# Fitting a nanobody to sucrose-6-phosphate hydrolase

This site on a Bacillota sucrose-6-phosphate hydrolase mixes greasy side chains with charged groups and exposed backbone. A binder must cover the greasy parts without stranding polar atoms that would otherwise bond to water. The structures and binding outcomes here are all computed, with no experimental measurements behind them.

The target, possibly one domain of the enzyme: MRQWTRQERYRILHDPQELWDMHEKISKSNYRQSFHIQPITGLLNDPNGFVWHDNKWHLFYQWCPWGAVHGLKYWYHIVSKDLVTWKNLGVCIMPDREYDNKGAYSGSAMPIGDSLYLYYTGNHRDEDWTRRSYTCLAKLKDDGWVEKYPLPLFGPNPKYSEHQRDPKIFM

The starting nanobody: DVQLQESGGGLVQAGGSLRLSCAASGSLSLYFNVGWWRQAPGKEREFVARINSDGGTLLADSVKGRFTISIDSAENTLALQMNRLKPEDTAVYYCFARFAGDYWGQGTQVTVSS

The predicted pose of the binder on its target:
């Protein structure tokens, strides 16, 4: 496979047809494992949260629509009552804010009271590609949708390598 | 960009049925989530039902067993079949789609008379 450019790795997924076209190409090459959850797949290497809440297990993981390359990331949400059968709920955190315009990176999920909160790293790139990261908050609502808080909890965080860590919960 | 248009609303007697449809400018089967929300006068908009592109569904407890959500790929429409309607189902119903952003329809009125 050819090496992806920076623009290709970080472009926003605007058109569902692009995802379908890429899925068709990849399914001829084994893409189906990265699109359908497997218990022993590399998806378990990137979990952002794994918690019991509202009578089910919730698993959140980073998902890159452009395949197995480092780039633009979303959070994908799946649930299970028995840890054996999983239901895909789809993308729940998108890079649709200034503070996460180049990705929703690693984080955690924390039940507090009757609510489930999602802490994540917002990856921001300036026009000159200077990286800034933010510690961001979202909430899983009773209707099963995730809603972001309008502003980050912290940030910009101190500069680190691109492999820098998930936010810690200080509760 | 994504455009959503609801249809099928109207007046129906309690116990009756109604089928809502939502047409989209792009293929609905390719969105991460599509669904229905509703808003009664003076109340906040509330979740009704959603379906993911892989066929996974979630319905609000208040409509489970009465409502069914589906995608008609041939017509490229999201449908909400509403059976055994109650007066408390009276609301404006909104089609919703999520992909790289959130998209809403204009809404269609459903009125359930006793």
């Amino acid at each position: 496979m050819r090496q992806w450019t920076r623009q290709e790795r970080y472009r926003i997924l605007h058109d569902p047809q692009e995802l379908w076209d890429m899925h068709e190409k990849i399914s001829k090459s084994n893409y189906r494992q990265s699109f359908h959850i497997q218990p022993i797949t590399g998806l378990l290497n990137d979990p952002n949260g794994f918690v019991w809440h509202d009578n089910k297990w919730h698993l959140f993981y980073q998902w890159c629509p452009w395949g197995a390359v480092h780039g633009l990331k979303y959070w994908y949400h799946i649930v299970s009552k028995d840890l054996v059968t999983w239901k895909n709920l789809g993308v729940c955190i998108m890079p649709d804010r200034e503070y996460d315009n180049k990705g929703a990176y690693s984080g955690s999920a924390m039940p507090i009271g009757d609510s489930l909160y999602l802490y994540y790293t917002g990856n921001h790139r300036d026009e000159d590609w200077t990286r800034r990261s933010y510690t961001c908050l979202a909430k899983l609502k009773d209707d099963g949708w995730v809603e972001k808080y309008p502003l980050p909890l912290f940030g910009p965080n101190p500069k680190y390598s691109e492999h820098q860590r998930d936010p810690k919960i200080f509760m | 960009d994504v455009q959503l248009q609801e249809s099928g609303g109207g007046l129906v007697q309690a116990g009756g049925s109604l089928r809502l449809s939502c047409a989209a400018s792009g293929s609905l089967s390719l969105y991460f989530n599509v669904g229905w929300w509703r808003q009664a006068p003076g109340k906040e908009r509330e979740f009704v039902a959603r379906i993911n592109s892989d066929g996974g569904t979630l319905l609000a407890d208040s409509v489970k067993g009465r409502f069914t959500i589906s995608i008609d790929s041939a017509e490229n429409t999201l449908a909400l079949q509403m059976n055994r309607l109650k007066p408390e189902d009276t609301a404006v119903y909104y089609c919703f789609a999520r992909f790289a952003g959130d998209y809403w329809g204009q809404g269609t009125q459903v009125t359930v008379s006793s």

Numbering runs sequentially along each chain rather than following an antibody scheme. Every change is in the nanobody, and each mutant is built from and compared with the working design, the best one so far.

## Mutant 1

In CDR1, Leu30 rests against the target's helical Pro16, Gln17 and Trp20. Would Leu30His disrupt binding?

Prediction: No, it enhances binding. His30 keeps the Pro16 and Trp20 packing and hydrogen-bonds to Gln17, so a polar ring probably suits this partly polar patch. Elsewhere, the binder's Arg50 moves its hydrogen bond from the backbone of target Gly144 to that of Asp143. His30 joins the working design.

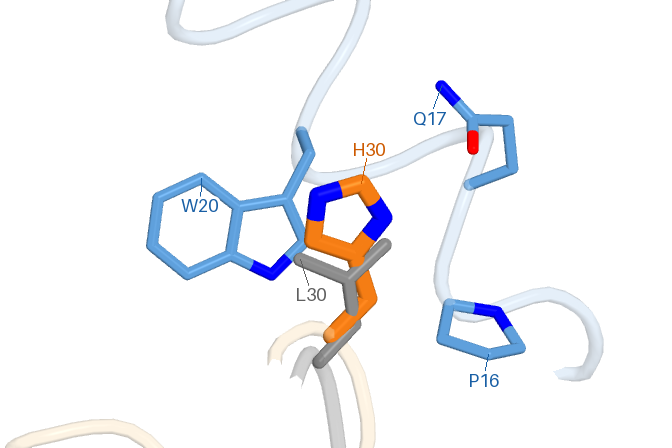
Leu30His beside target Pro16, Gln17 and Trp20, with the old side chain gray, the new one orange and target residues blue. The close-ups each come from a single predicted structure, whose polar contacts are dashed; some don't hold up in repeat predictions, and the text doesn't count them.

## Mutant 2

CDR1's Ser29 grazes target Trp20, while in CDR3 Arg98 lies against Trp145 and Ala100 against His14. Does Ser29Ala/Arg98Lys/Ala100Ser tend to improve or spoil binding?

Prediction: It tends to improve it. Lys98 packs against both Met94 and Trp145, while Ala29 and Ser100 make only glancing contacts. Lysine's flexible chain may fit that hydrophobic pair better, but no change can be credited alone. All three are carried forward.

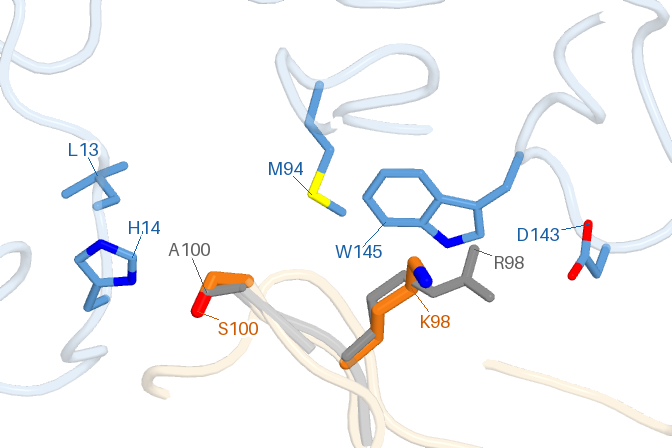
Arg98Lys and Ala100Ser with target Leu13, His14, Met94, Asp143 and Trp145.

## Mutant 3

CDR1's Phe32 nestles among target Leu13, Trp63, Tyr74, Val91 and Trp145. CDR2's Arg50 hydrogen-bonds to the backbone of Leu89 and Asp143, and CDR3's Phe99 covers Leu13 through Pro16, plus Leu19. Should we expect Phe32Tyr/Arg50Tyr/Phe99Ala to leave binding intact, or change it?

Prediction: Change it, much for the worse. The nanobody cannot be placed reliably. Losing both a broad ring and arginine's hydrogen-bond donors is a plausible cause.

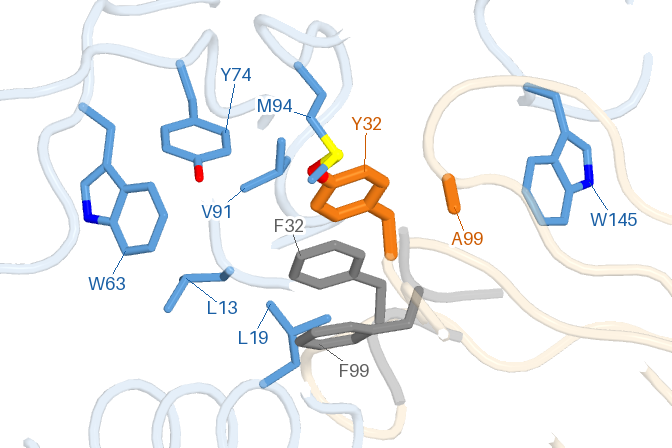
Phe32Tyr and Phe99Ala with target Leu13, Leu19, Trp63, Val91 and Trp145.

## Mutant 4

CDR1's Tyr31 leans on target Pro16, and Phe32 sits in its hydrophobic cluster. Is Tyr31Phe/Phe32Glu an upgrade or a downgrade for binding?

Prediction: A large downgrade, with no trustworthy binding mode. A carboxylate among greasy side chains is the likelier culprit, although the loss of Tyr31's hydroxyl is not tested separately.

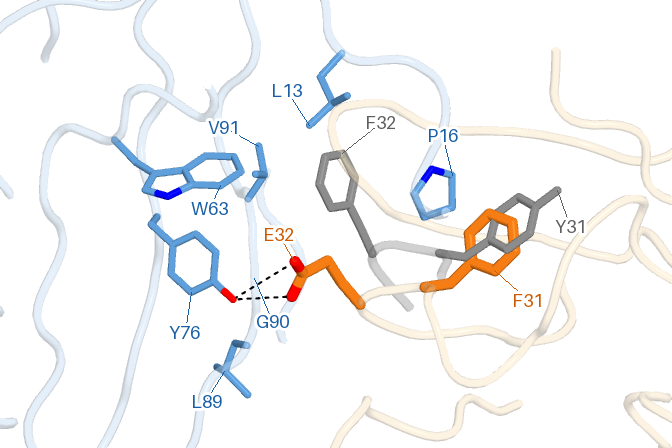
Tyr31Phe and Phe32Glu near target Leu13, Pro16, Trp63 and Val91.

## Mutant 5

Besides Phe32's contacts, the backbone of CDR2's Thr57 hydrogen-bonds to target Lys87, and Lys98 meets Met94 and Trp145. Would Phe32Tyr/Thr57Asp/Lys98Met disrupt binding?

Prediction: Yes, binding weakens. Asp57 adds a salt bridge to Lys87, but Tyr32 trades Leu13 and Tyr74 for Leu19, and Met98 loses Met94. The binder's Lys64 also comes near the target's like-charged Lys56. These costs may outweigh the new ion pair.

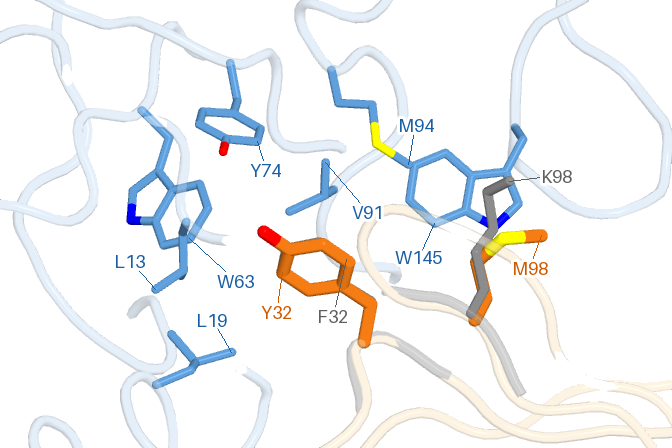
Phe32Tyr and Lys98Met with target Leu13, Leu19, Tyr74, Met94 and Trp145.

## Mutant 6

Ala29 just brushes target Trp20, as CDR2's Gly56 does Asn88. Does Ala29Lys/Gly56Arg tend to help or harm binding?

Prediction: It harms it badly, and the complex becomes uncertain. The slight original contacts do not explain this. Arginine might crowd the strand carrying target Lys87, or the loop may need glycine's flexibility.

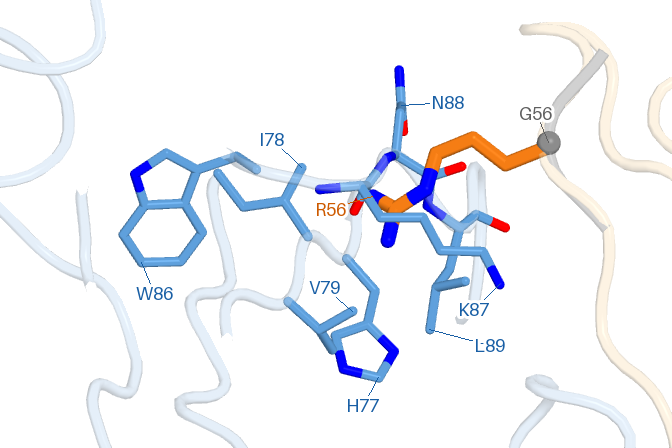
Gly56Arg, overlaid on the earlier design's pose, near target Trp86, Lys87, Asn88 and Leu89.

## Mutant 7

Ala29 and Tyr31 face target Trp20 and Pro16 respectively, and Ser100 skims Leu13, His14 and Met94. Should Ala29Met/Tyr31Trp/Ser100Asn preserve binding, or alter it?

Prediction: Alter it, sharply for the worse. No dependable pose emerges. All three side chains grow, so crowding is a reasonable guess.

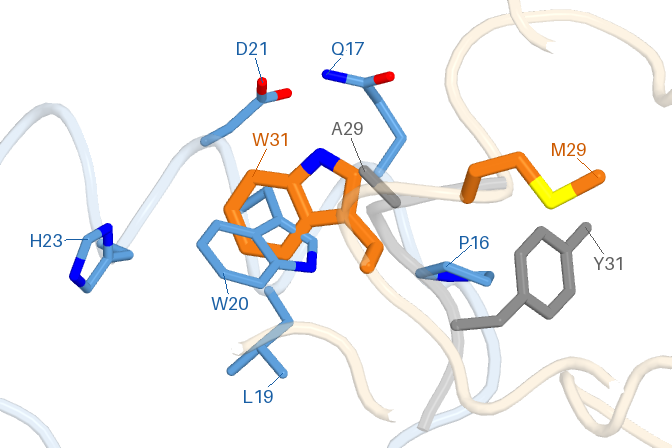
Ala29Met and Tyr31Trp, overlaid on the earlier design's pose, beside target Pro16, Gln17, Leu19 and Trp20.

## Mutant 8

Phe99 spans target Leu13, His14, Asp15, Pro16 and Leu19, where a loop meets a helix. For binding, is Phe99Val a step up or down?

Prediction: A long step down. Val99 reaches only Pro16, and new packing between the binder's Ser100 and target His14 does not compensate. This single change suggests that being hydrophobic is not enough here: the ring's breadth matters.

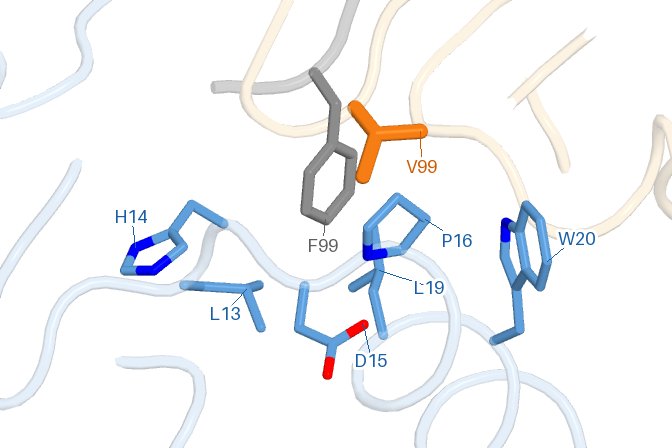
Phe99Val against target Leu13, His14, Asp15, Pro16 and Leu19.

## Mutant 9

Tyr31 contacts target Pro16, while CDR2's Asp54 packs against and hydrogen-bonds to Asn88. Would Tyr31His/Asp54Ala disrupt binding?

Prediction: Yes, severely, leaving no credible docked arrangement. Histidine may cover proline less well, and alanine has little reach toward Asn88. Either could be responsible.

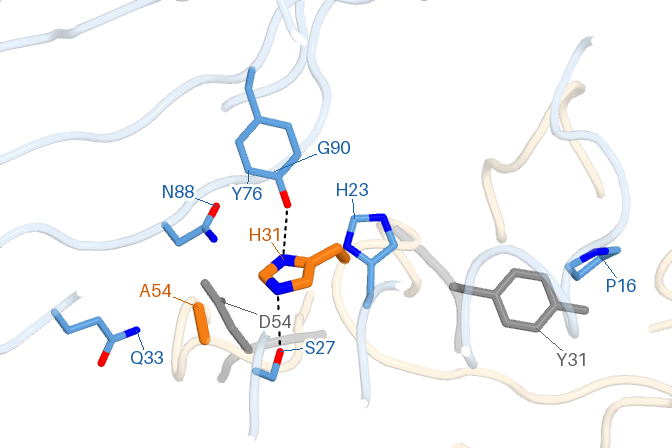
Tyr31His and Asp54Ala near target Pro16, Tyr76 and Asn88.

## Mutant 10

CDR2's Leu58 lies against target Asp143. Is Leu58Asp likely to improve or spoil binding?

Prediction: It spoils it badly, and the binder's position is unresolved. The change puts a negative charge by the loop carrying target Asp142 and Asp143, so repulsion probably compounds the lost packing.

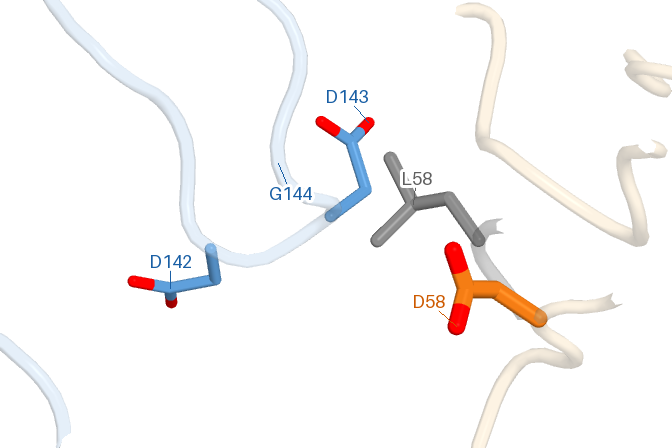
Leu58Asp beside target Asp142, Asp143 and Gly144.

## Mutant 11

His30 engages target Pro16, Gln17 and Trp20, Gly56 grazes Asn88, and Leu58 meets Asp143. Should we expect His30Ser/Gly56Tyr/Leu58Ser to leave binding intact?

Prediction: No, it becomes far worse, without a convincing pose. Two packing side chains shrink while a glycine gains bulk, and any of these could upset the fit.

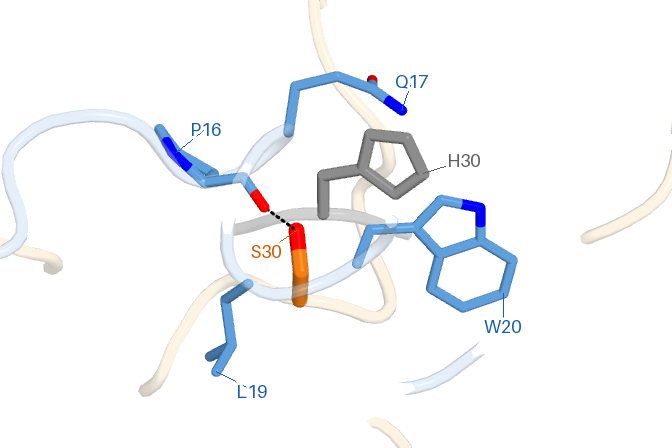
His30Ser beside target Pro16, Gln17, Leu19 and Trp20.

## Mutant 12

CDR1's Asn33 makes only light contact with target Trp145, and Asp54 hydrogen-bonds to Asn88. Is Asn33Tyr/Asp54Glu an upgrade or a downgrade for binding?

Prediction: An upgrade. Tyr33 packs against Asp143 and hydrogen-bonds to it, while Glu54 keeps the Asn88 packing but not the bond. The binder's Leu58 gains target Leu89, though Phe32 loses Leu13 and Trp63. Better coverage of the acidic loop may help, but the two effects are not separated. Both changes enter the working design.

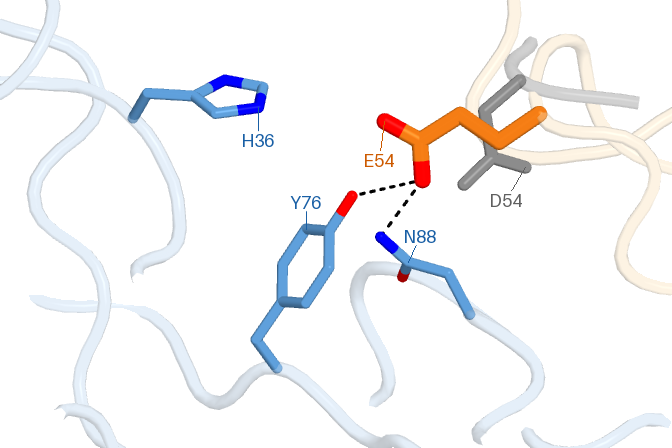
Asp54Glu with target His36, Tyr76 and Asn88.

## Mutant 13

Tyr33 now holds target Asp143, CDR2's Ser53 brushes Trp20, and Phe99 covers the patch from Leu13 to Leu19. Would Tyr33Lys/Ser53Lys/Phe99Tyr disrupt binding?

Prediction: Yes, drastically, with no reliable placement. Lysine might be expected to pair with Asp143, yet any such benefit is not enough. The lost ring at 33, added bulk at 53 or hydroxyl at 99 could each contribute.

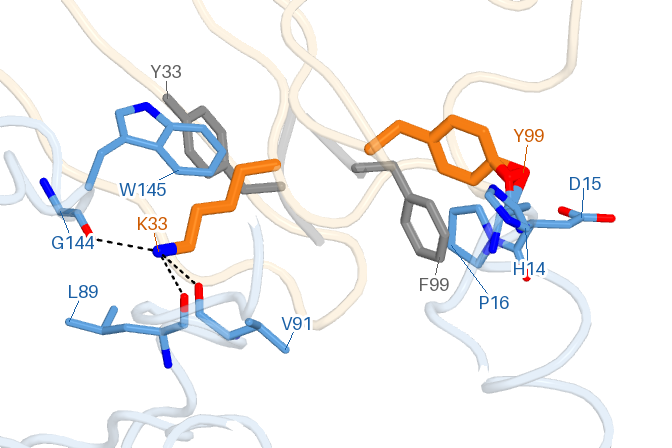
Tyr33Lys and Phe99Tyr near target His14, Asp15, Pro16 and Trp145.

## Mutant 14

Tyr31 rests on target Pro16 and Lys98 on Trp145. Does Tyr31Thr/Lys98Asp tend to strengthen or weaken binding?

Prediction: It weakens it greatly, and the binding mode is left in doubt. Both replacements are shorter and probably cover their target rings poorly. Aspartate also brings negative charge toward an electron-rich indole.

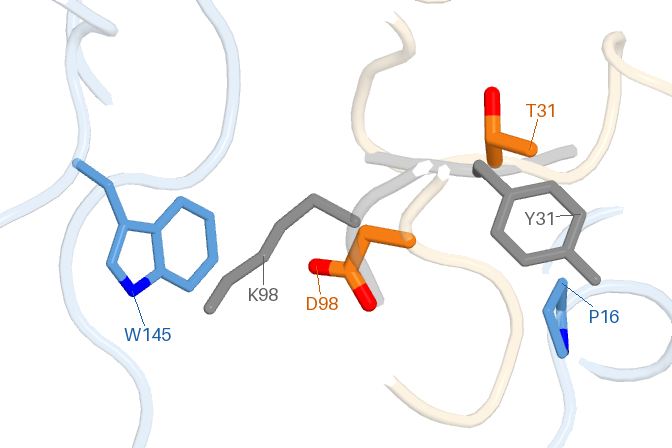
Tyr31Thr and Lys98Asp, overlaid on the earlier design's pose, with target Pro16 and Trp145.

## Mutant 15

Tyr33 bonds to target Asp143, Glu54 lies against Asn88, and Phe99 retains its broad patch. Should Tyr33Asn/Glu54Ser/Phe99Arg leave binding intact, or change it?

Prediction: Change it, greatly for the worse. Asn33 and Ser54 make only faint contacts, and Arg99 packs against Pro16 alone. The binder's His30 loses its Pro16 packing and its bonds to Gln17 and Trp20, bonding to Asp15 instead. As with valine, reduced coverage at 99 is a likely contributor.

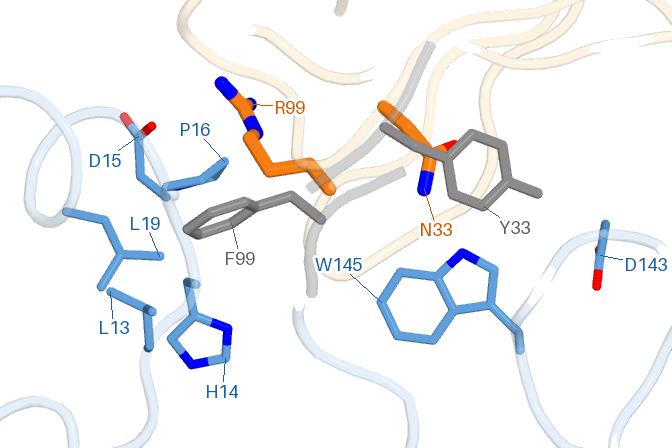
Tyr33Asn and Phe99Arg with target Leu13 through Pro16, Leu19, Asp143 and Trp145.

## Mutant 16

Arg50 bonds to the backbone of target Leu89 and Asp143, and Glu54 contacts Asn88. For binding, is Arg50Asp/Glu54Ala an upgrade or a downgrade?

Prediction: A steep downgrade, with no well-defined complex. Aspartate cannot replace arginine as a hydrogen-bond donor and may be repelled by the acidic loop. Shortening residue 54 could add to the loss.

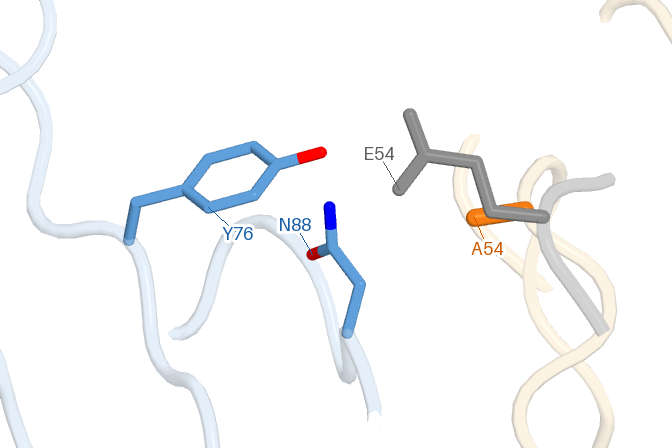
Glu54Ala, overlaid on the earlier design's pose, near target Tyr76 and Asn88.

## Mutant 17

Tyr33 both packs against and hydrogen-bonds to target Asp143. Would Tyr33His disrupt binding?

Prediction: No, binding looks about the same. His33 only skims Asp143 and Trp145, while the binder's Phe32 picks up Tyr74. The tyrosine hydrogen bond therefore seems dispensable, at least with another ring in its place. The working design keeps Tyr33.

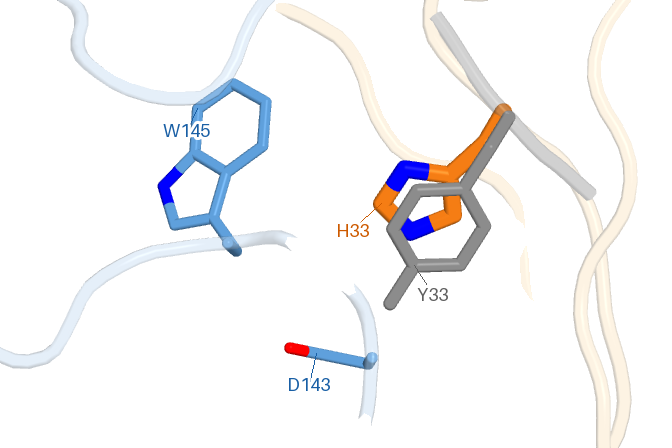
Tyr33His beside target Asp143 and Trp145.

## Mutant 18

Phe32 now packs against target Val91 and Trp145, and Arg50 bonds to the backbone of Leu89 and Asp143. Does Phe32Lys/Arg50Pro tend to improve or spoil binding?

Prediction: It spoils it severely, and no pose can be trusted. Lysine puts charge into a greasy cluster, while proline removes hydrogen-bond donors and may distort the binder's backbone.

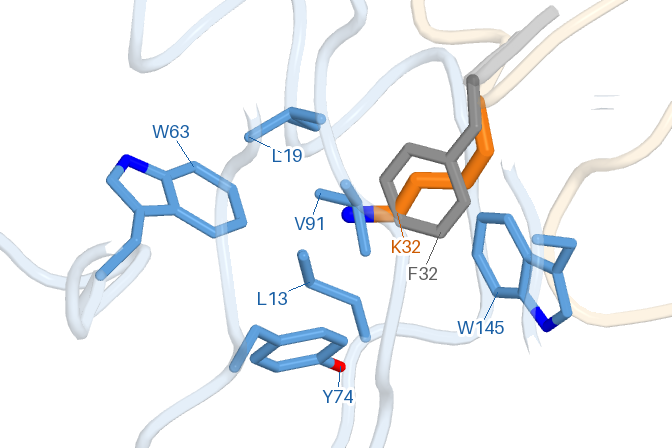
Phe32Lys, overlaid on the earlier design's pose, among target Leu13, Trp63, Tyr74, Val91 and Trp145.

## What this target wants

The best design is mutant 12, carrying Ser29Ala/Leu30His/Asn33Tyr/Asp54Glu/Arg98Lys/Ala100Ser. It is predicted to bind far better than the start, with a confidently modelled interface.

Its sequence: DVQLQESGGGLVQAGGSLRLSCAASGSLAHYFYVGWWRQAPGKEREFVARINSEGGTLLADSVKGRFTISIDSAENTLALQMNRLKPEDTAVYYCFAKFSGDYWGQGTQVTVSS

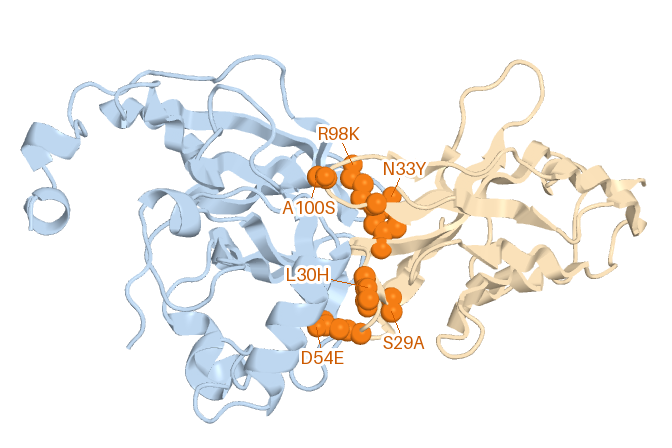
The final complex, with the target pale blue, the binder pale orange and side chains that differ from the start as orange spheres.

Along the target's first contact patch, the predictions favor a broad ring at binder position 99, where phenylalanine covers Leu13 through Pro16 and Leu19, and a hydrogen-bonding histidine at 30 against Pro16, Gln17 and Trp20. Single changes support both. They also favor Tyr31 on Pro16, and Phe32 and Lys98 around Trp145, although those positions change only in combination.

At the target's acidic loop, the favored set is Arg50 bonding to backbone, Leu58 for packing, and tyrosine or histidine at 33, backed by framework Trp37 and Phe47. The binder's Asn52, Glu54 and Thr57 line the target strand from Lys87 to Leu89.

The predictions argue most directly against shrinking residue 99 or placing an acid at 58. With less certainty, they disfavor charge at 32, replacing Arg50, shortening residue 54 and adding bulk at 29 or 56.